# Side-chain substitutions in a minibinder against the UPF0225 protein NIES30_14105

The surface that the binder covered on the bacterial UPF0225 protein NIES30_14105 combined an exposed strand edge with neighbouring helices and loops. It presented backbone hydrogen-bonding groups, aromatic rings and several charged side chains to a minibinder of 86 residues.

Target sequence: MGIGATDGCPCGSGESFGGCCQPYLRGKVGAPTAEALMRSRYTAYHQGNIDYLIATHHPTQRYGGQRAAIGQSVAATTWLGLRVIATEAGQVADSKGIVEFIAYYADPRPGQVHERSRFVRQKQRWFYLDGDALPPVEPKRSDPCWCGSGQKYKACHGR

Starting binder sequence: MKPASEYEKEFAKAIKERLPDKDFTVEVRKEGESIIFIARDEDTGGVAILEYRNGIIKQVFMADFTPGDYQKIIDSVREAIKKANQ

In silico complex, binder last:
Amino acid sequence: MGIGATDGCPCGSGESFGGCCQPYLRGKVGAPTAEALMRSRYTAYHQGNIDYLIATHHPTQRYGGQRAAIGQSVAATTWLGLRVIATEAGQVADSKGIVEFIAYYADPRPGQVHERSRFVRQKQRWFYLDGDALPPVEPKRSDPCWCGSGQKYKACHGR
Amino acid sequence: MKPASEYEKEFAKAIKERLPDKDFTVEVRKEGESIIFIARDEDTGGVAILEYRNGIIKQVFMADFTPGDYQKIIDSVREAIKKANQ
């Protein structure tokens, strides 16, 4: 059911869960960069950590019913992988940051979210603000598959 | 420069094609150089508001949609823009 601290982090960083997103999700420390926040929010969706998603969503963007909506999304969606494409600012000393990513899901058919997301740091805490919806990007056939299998896309989810 | 009604017609059509089992009310407004697309799922009360400006679709507001359904709404906005501008 859950993942252990020594398992690979769902966010695809290549680090263990305990060495990557778990401390942020447990509330031990805040994510220090926009990218760390983005990765931890992806992992929160993957694990159904609704409290974290609301707490890290900028207060001006929260709405009534958000908890129920996130719960419905988590129940309906299987998250398959994440690729961080680019970042602009968003480092430990910055107050604004941008993370472009592709998140892969099934519902029940495969799909992707390609977004250029904006983050802000206020009172020493990063928040997700909003983003631009970018067109889907097909992996090249010879690229490693986004699922983390180690297979080329053409031999895995690109068949 | 097409009227909002053309974008709205194409948006409604595109949503119906992609989400045929859902009951949507759609609206399109022009606000300056922006075209605002609004979709409301009448069964759940879910709302998506997307702004198209200068080739960019910005997520203004999204509530009560799965990622898959929200992506279909975004795809519907893209198609509506393409069709209306032809």

In the starting design, the binder's fourth strand paired with the target's backbone at Gly131 and Ala133. The following loop lay against target Tyr63 and Ala69, and the binder's second helix began beside target Trp79 and Tyr105. All structures and outcomes described here were predicted by computation, and none was measured.

## Phe61Trp and Ile74Asn

The first step combined Phe61Trp with Ile74Asn and gave a large predicted loss. Binder Phe61, in the fourth strand, had rested on target Tyr63, and binder Ile74, in the second helix, on target Ala133. The variant could not be placed reliably, so either a crowded ring or a polar amide at a nonpolar contact may have been responsible. The starting design remained the current lead.

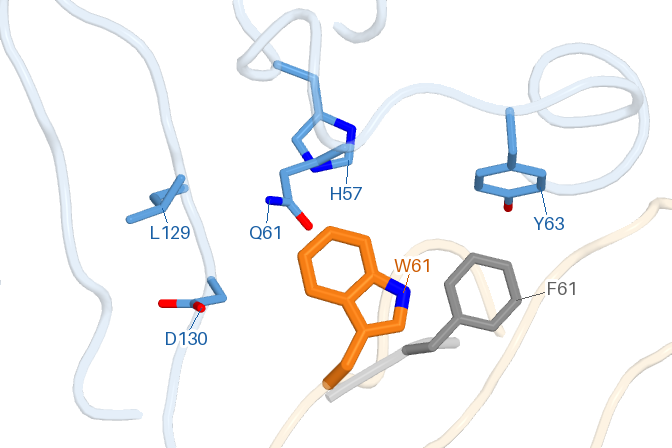
Phe61Trp is shown near target His57, Gln61 and Tyr63, with the old side chain gray, the new one orange and target residues blue. Here and below, any dashes link polar atoms that lie close in one sampled model; a bond that most other predictions lack is treated as absent in the text.

## Asp64Asn and Arg78Met

The predicted effect of Asp64Asn with Arg78Met was strongly negative. The binder's loop residue Asp64 had touched target Ala69, while its helical Arg78 had hydrogen-bonded to the backbone of target Ala133 and Leu134 and lain against Pro135. Methionine cannot donate such bonds, which may have mattered, but no dependable complex emerged to show it. Both substitutions were discarded.

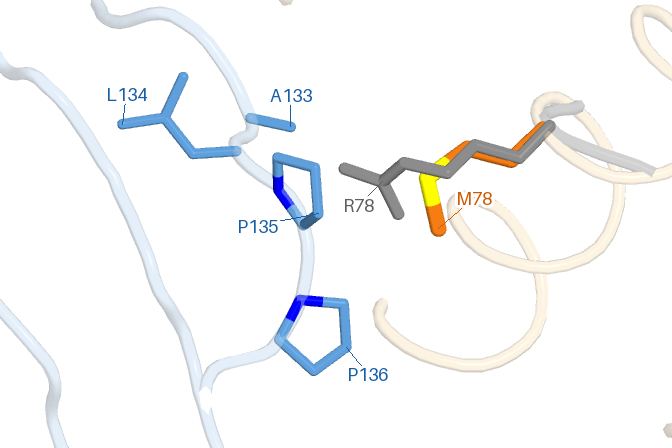
Arg78Met is overlaid on the earlier design's pose beside target Ala133, Leu134 and Pro135.

## Ala63Ser and Gln71Met

Ala63Ser together with Gln71Met produced a large predicted gain. In the binder's second helix, Gln71 had only grazed target Tyr105, Gln112 and Val113, whereas Met71 settled against Val113, plausibly a better partner for a flexible, nonpolar chain. Binder Ser63 kept alanine's contact with target Tyr63, and the adjacent Asp64 gained packing on that tyrosine and hydrogen bonds to it and to target Gln66. Either substitution could have contributed, and both entered the current lead.

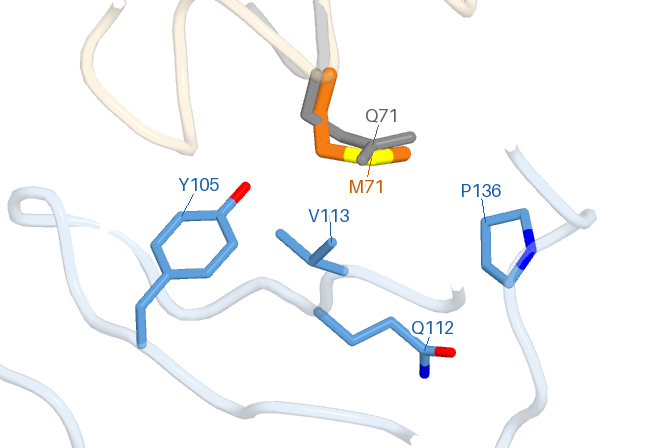
Gln71Met is shown with target Tyr105, Gln112 and Val113.

## Pro67Gln

On its own, Pro67Gln caused a large predicted loss. At the start of the binder's second helix, Pro67 had nestled against target Thr77, Trp79 and Tyr105; with glutamine, the binding arrangement became uncertain. The compact proline ring probably suited this aromatic patch and may also have steadied the helix's first turn. Proline was retained.

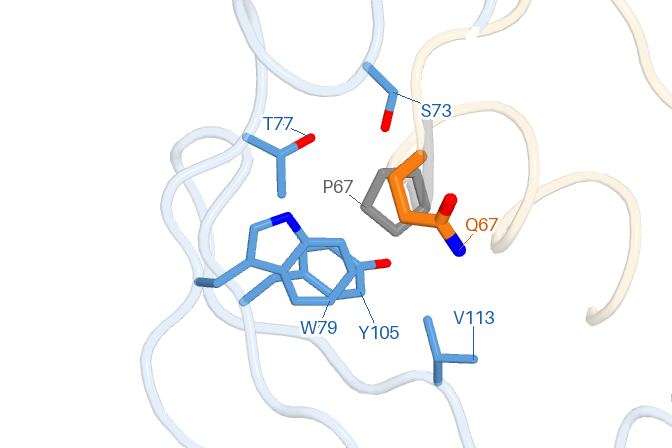
Pro67Gln is shown among target Thr77, Trp79 and Tyr105.

## Gln59Tyr and Gly68Tyr

Introducing Gln59Tyr and Gly68Tyr had a strongly negative predicted effect. Binder Gln59 had hydrogen-bonded to target Glu115 and paired with the backbone of Gly131, while the backbone of binder Gly68 had bonded to target Asp107. Bulky rings may have disturbed either close approach, although the variant lacked a trustworthy placement. Neither was kept.

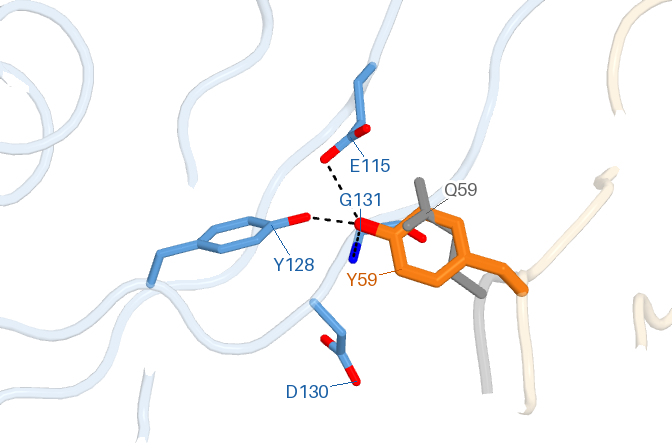
Gln59Tyr is shown near target Glu115, Tyr128, Asp130 and Gly131.

## Ser5Glu and Met71Gln

Ser5Glu was paired with the reversion Met71Gln, and a large predicted loss followed. Binder position 5, in the first helix, made no lasting target contact in either form. Binder Gln71 again merely skimmed the surface around target Val113, and binder Asp64 lost its packing against target Tyr63. This pointed to the value of methionine, though an indirect effect of Glu5 could not be excluded. The current lead was unchanged.

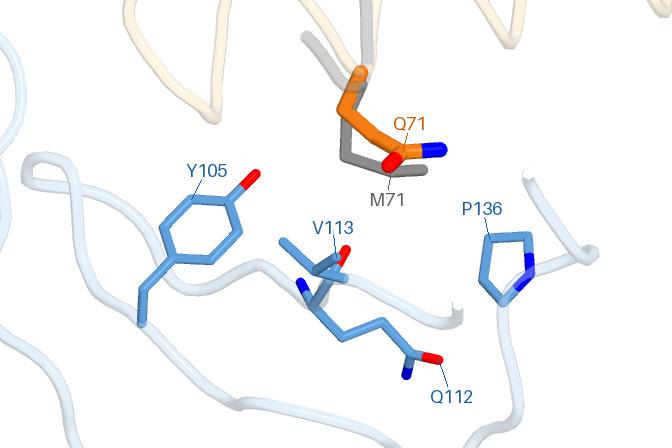
Met71Gln is shown beside target Tyr105, Gln112 and Val113.

## Lys58Gln and Gly68Leu

For Lys58Gln with Gly68Leu, the predicted effect was strongly negative. Binder Lys58, in the fourth strand, had sat near the like-charged target Arg118, so a neutral residue might have eased repulsion. Any such relief did not yield a reliable complex. Leucine may have hindered the binder's backbone bond to target Asp107, but the two effects could not be separated, and the pair was dropped.

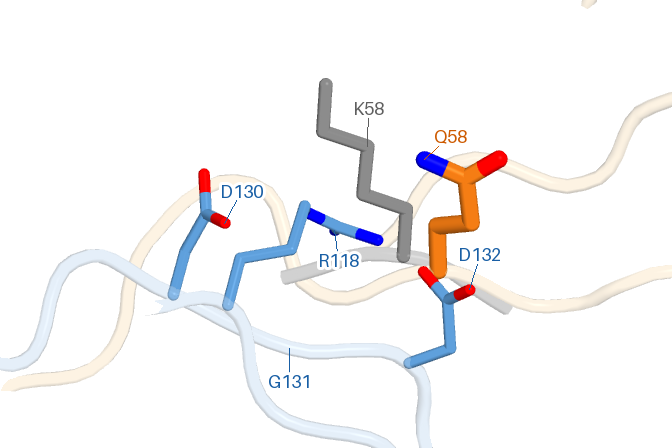
Lys58Gln is superimposed on the earlier design's pose near target Arg118, Asp130 and Asp132.

## Asp64Glu and Tyr70Ser

Asp64Glu and Tyr70Ser together gave a predicted gain. Binder Glu64 formed a hydrogen bond to target Tyr45, perhaps through its longer reach, in place of aspartate's side-chain bonds to target Tyr63 and Gln66. It kept its backbone bond to Tyr63 and its packing against target Ala69 and Ile70. Binder Ser70 gave up the contact that tyrosine had made with target Val113.

Elsewhere, binder Lys58 gained a salt bridge with target Asp130, and binder Gln59 came to rest on target Ala133. The benefit may therefore have been spread across the interface. Both substitutions were carried forward.

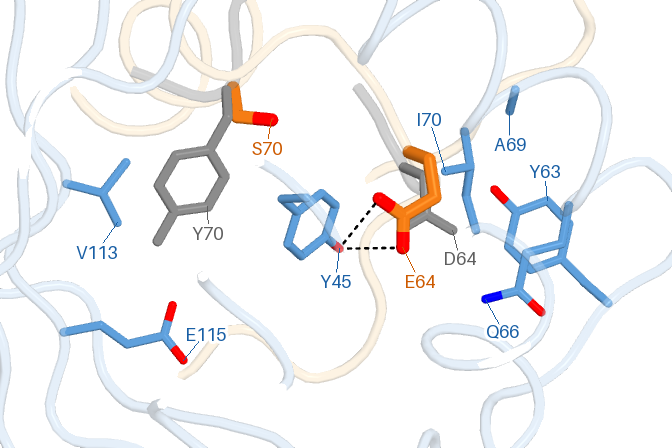
Asp64Glu and Tyr70Ser are shown with target Tyr45, Tyr63, Gln66, Ala69, Ile70 and Val113.

## Gln59Asn and Thr66Asn

Combining Gln59Asn with Thr66Asn led to a large predicted loss. Binder Gln59 had engaged target Glu115, Gly131 and Ala133, whereas the binder's loop residue Thr66 had only brushed the surface. The shorter amide at position 59 might have fallen short of Glu115, but the variant's position was too uncertain to tell. The current lead stood.

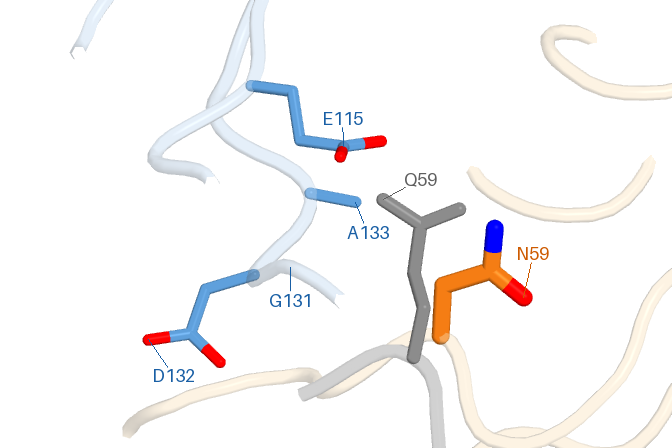
Gln59Asn is shown alongside target Glu115, Gly131 and Ala133.

## Lys58Glu and Pro67Asn

The predicted effect of Lys58Glu and Pro67Asn was strongly negative, and no credible binding mode was found. Glutamate might have complemented target Arg118, but it replaced the salt-bridge partner of target Asp130 with a like charge. Asparagine, like glutamine earlier, removed the proline ring that had met target Trp79 and Tyr105. Either change could have explained the result, and neither was adopted.

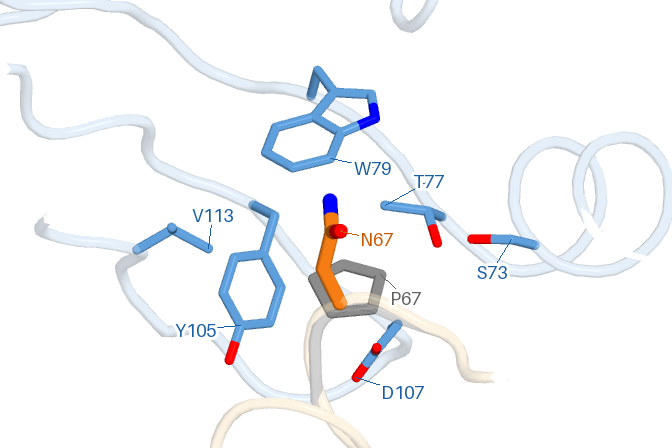
Pro67Asn is laid onto the earlier design's pose beside target Thr77, Trp79 and Tyr105.

## Gly46Leu

The single substitution Gly46Leu brought a predicted gain. Gly46, in the binder's third strand, had made no persistent target contact, whereas leucine reached target Ala69. Binder Val60 also gained a backbone hydrogen bond to target Gln61, binder Phe61 leaned against that glutamine, and binder Glu64 added a hydrogen bond to target Tyr63. Leucine apparently filled a gap and helped seat the neighbouring strand. It joined the current lead.

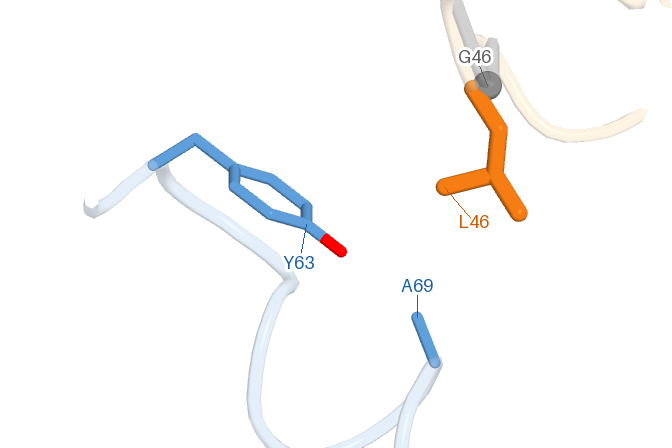
Gly46Leu is shown near target Tyr63 and Ala69.

## Ile74Met

Ile74Met resulted in a large predicted loss. Methionine still touched target Ala133, but binder Val60 and Phe61 lost their contacts with target Gln61, and binder Met71 came away from target Tyr105. Nonpolar character alone thus seemed insufficient, and isoleucine's branched shape may have held the helix in a better position. Isoleucine stayed.

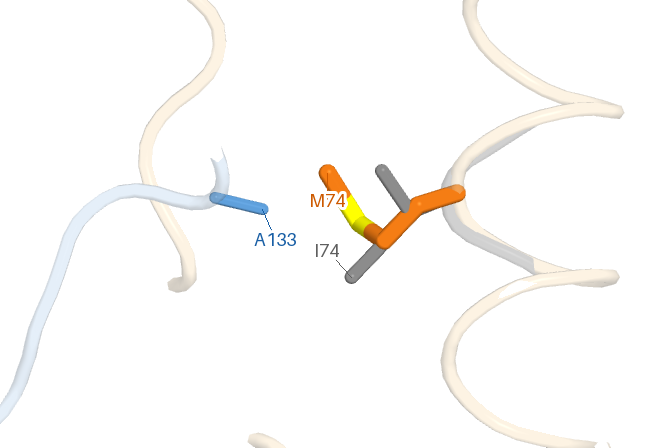
Ile74Met is shown beside target Ala133.

## Lys58Arg and Phe65Asp

Together, Lys58Arg and Phe65Asp had a strongly negative predicted effect. Binder Lys58 had bridged to target Asp130, and the backbone of binder Phe65 had bonded to target Ser73. Both interactions remained chemically possible, so the contacts did not explain why the variant had no well-defined placement. Losing the aromatic ring might have altered the binder's loop. The pair was set aside.

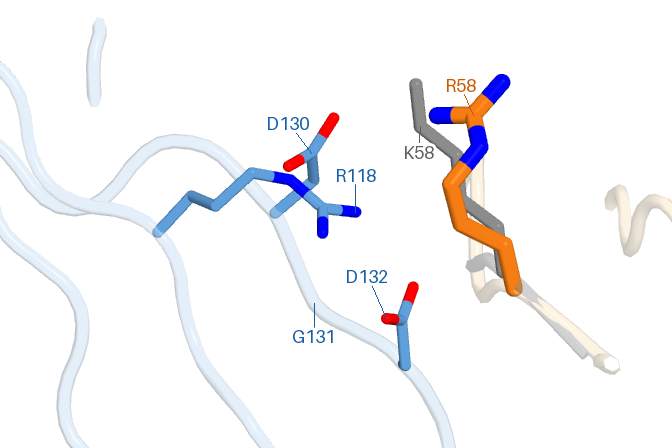
Lys58Arg is overlaid on the earlier design's pose near target Arg118 and Asp130.

## Arg78Ile

With Arg78Ile, the predicted loss was large. Binder Arg78 had hydrogen-bonded to the backbone of target Leu134, while isoleucine made no sustained contact. Binder Thr66 gained a bond to target Asp107, but binder Leu46, Phe61 and Glu64 lost interactions with target Ala69, Gln61 and Gln66, respectively. A long hydrogen-bond donor appeared important here, consistent with the earlier variant containing Arg78Met. Arginine was kept.

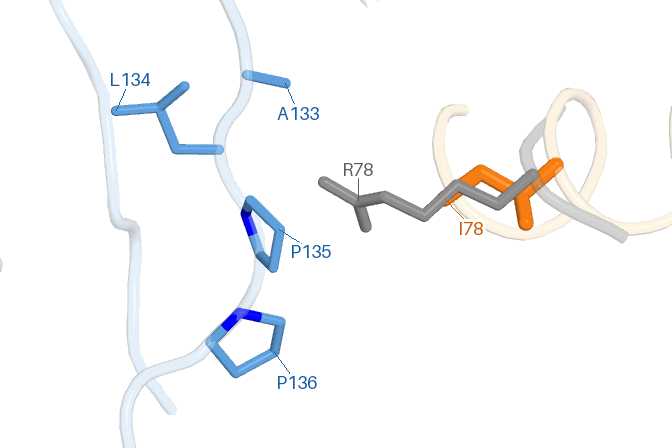
Arg78Ile is shown with target Ala133, Leu134 and Pro135.

## Val60Tyr

The predicted effect of Val60Tyr was strongly negative. The backbone of binder Val60 had bonded to target Gln61, whereas tyrosine only grazed target Asp130. The binder shifted, bringing its Glu64 against target Tyr45 but losing its Lys58 salt bridge and the packing of its Leu46 and Phe61 on target Ala69 and Gln61. The larger ring probably fitted the original arrangement poorly, and it was not retained.

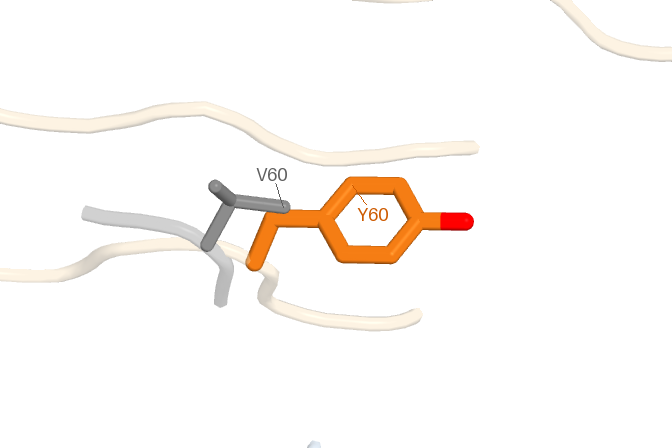
Val60Tyr is shown with no target residue close enough to be drawn.

## Val60Arg and Gly68Tyr

Val60Arg with Gly68Tyr gave a large predicted loss. Binder Arg60 scarcely met target Gln61, and binder Phe61 lost its contact there. Binder Tyr68 lay against target Asp107 in place of glycine's backbone hydrogen bond. Added bulk at either position may have displaced these backbone interactions, in keeping with earlier steps. The current lead remained as it was.

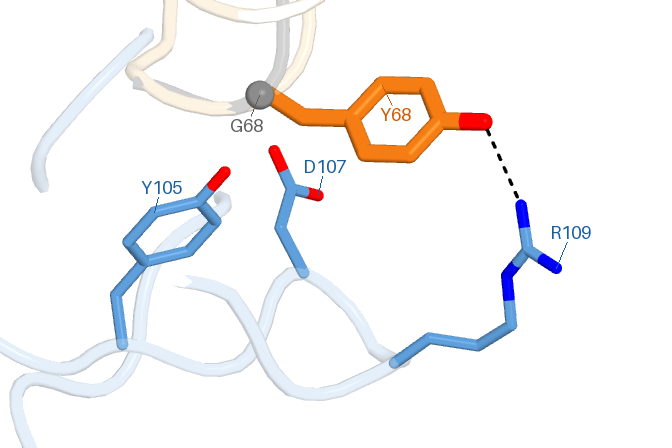
Gly68Tyr is shown near target Tyr105, Asp107 and Arg109.

## The design with Gly46Leu, Ala63Ser, Asp64Glu, Tyr70Ser and Gln71Met

The best design overall carried these five substitutions. It showed a large predicted gain over the start, and its interface was modelled with confidence.

Final binder sequence: MKPASEYEKEFAKAIKERLPDKDFTVEVRKEGESIIFIARDEDTGLVAILEYRNGIIKQVFMSEFTPGDSMKIIDSVREAIKKANQ

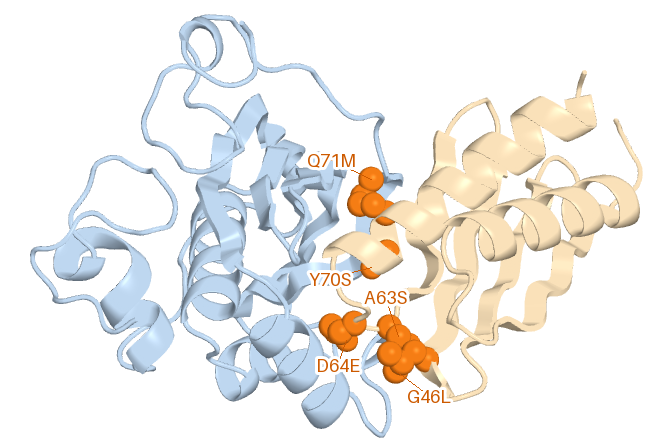
The whole final complex is shown with the target pale blue, the binder pale orange and the side chains that differ from the start as orange spheres.

The predictions favored a binder whose fourth strand paired with target Ala133 and Gly131 through Ile57 and Gln59. Along that strand, Lys58 supplied a positive charge for target Asp130, Gln59 an amide for target Glu115, and Phe61 a ring for target Gln61 and Tyr63. Nearby, a nonpolar binder Leu46 covered target Ala69, and binder Glu64 hydrogen-bonded to target Tyr63 and Gln66.

In the binder's second helix, the predictions favored proline at 67 against target Trp79 and Tyr105, glycine at 68 beside target Asp107, and methionine at 71 on target Tyr105 and Val113. They also preferred branched isoleucine at 74 over target Ala133 and arginine at 78 reaching the backbone of target Leu134. They disfavored bulk at binder position 60, polar amides at 67, methionine at 74 and nonpolar residues at 78. Enlarging Gly68 or replacing Lys58 or Gln59 also appeared best avoided, although that evidence came only from paired substitutions.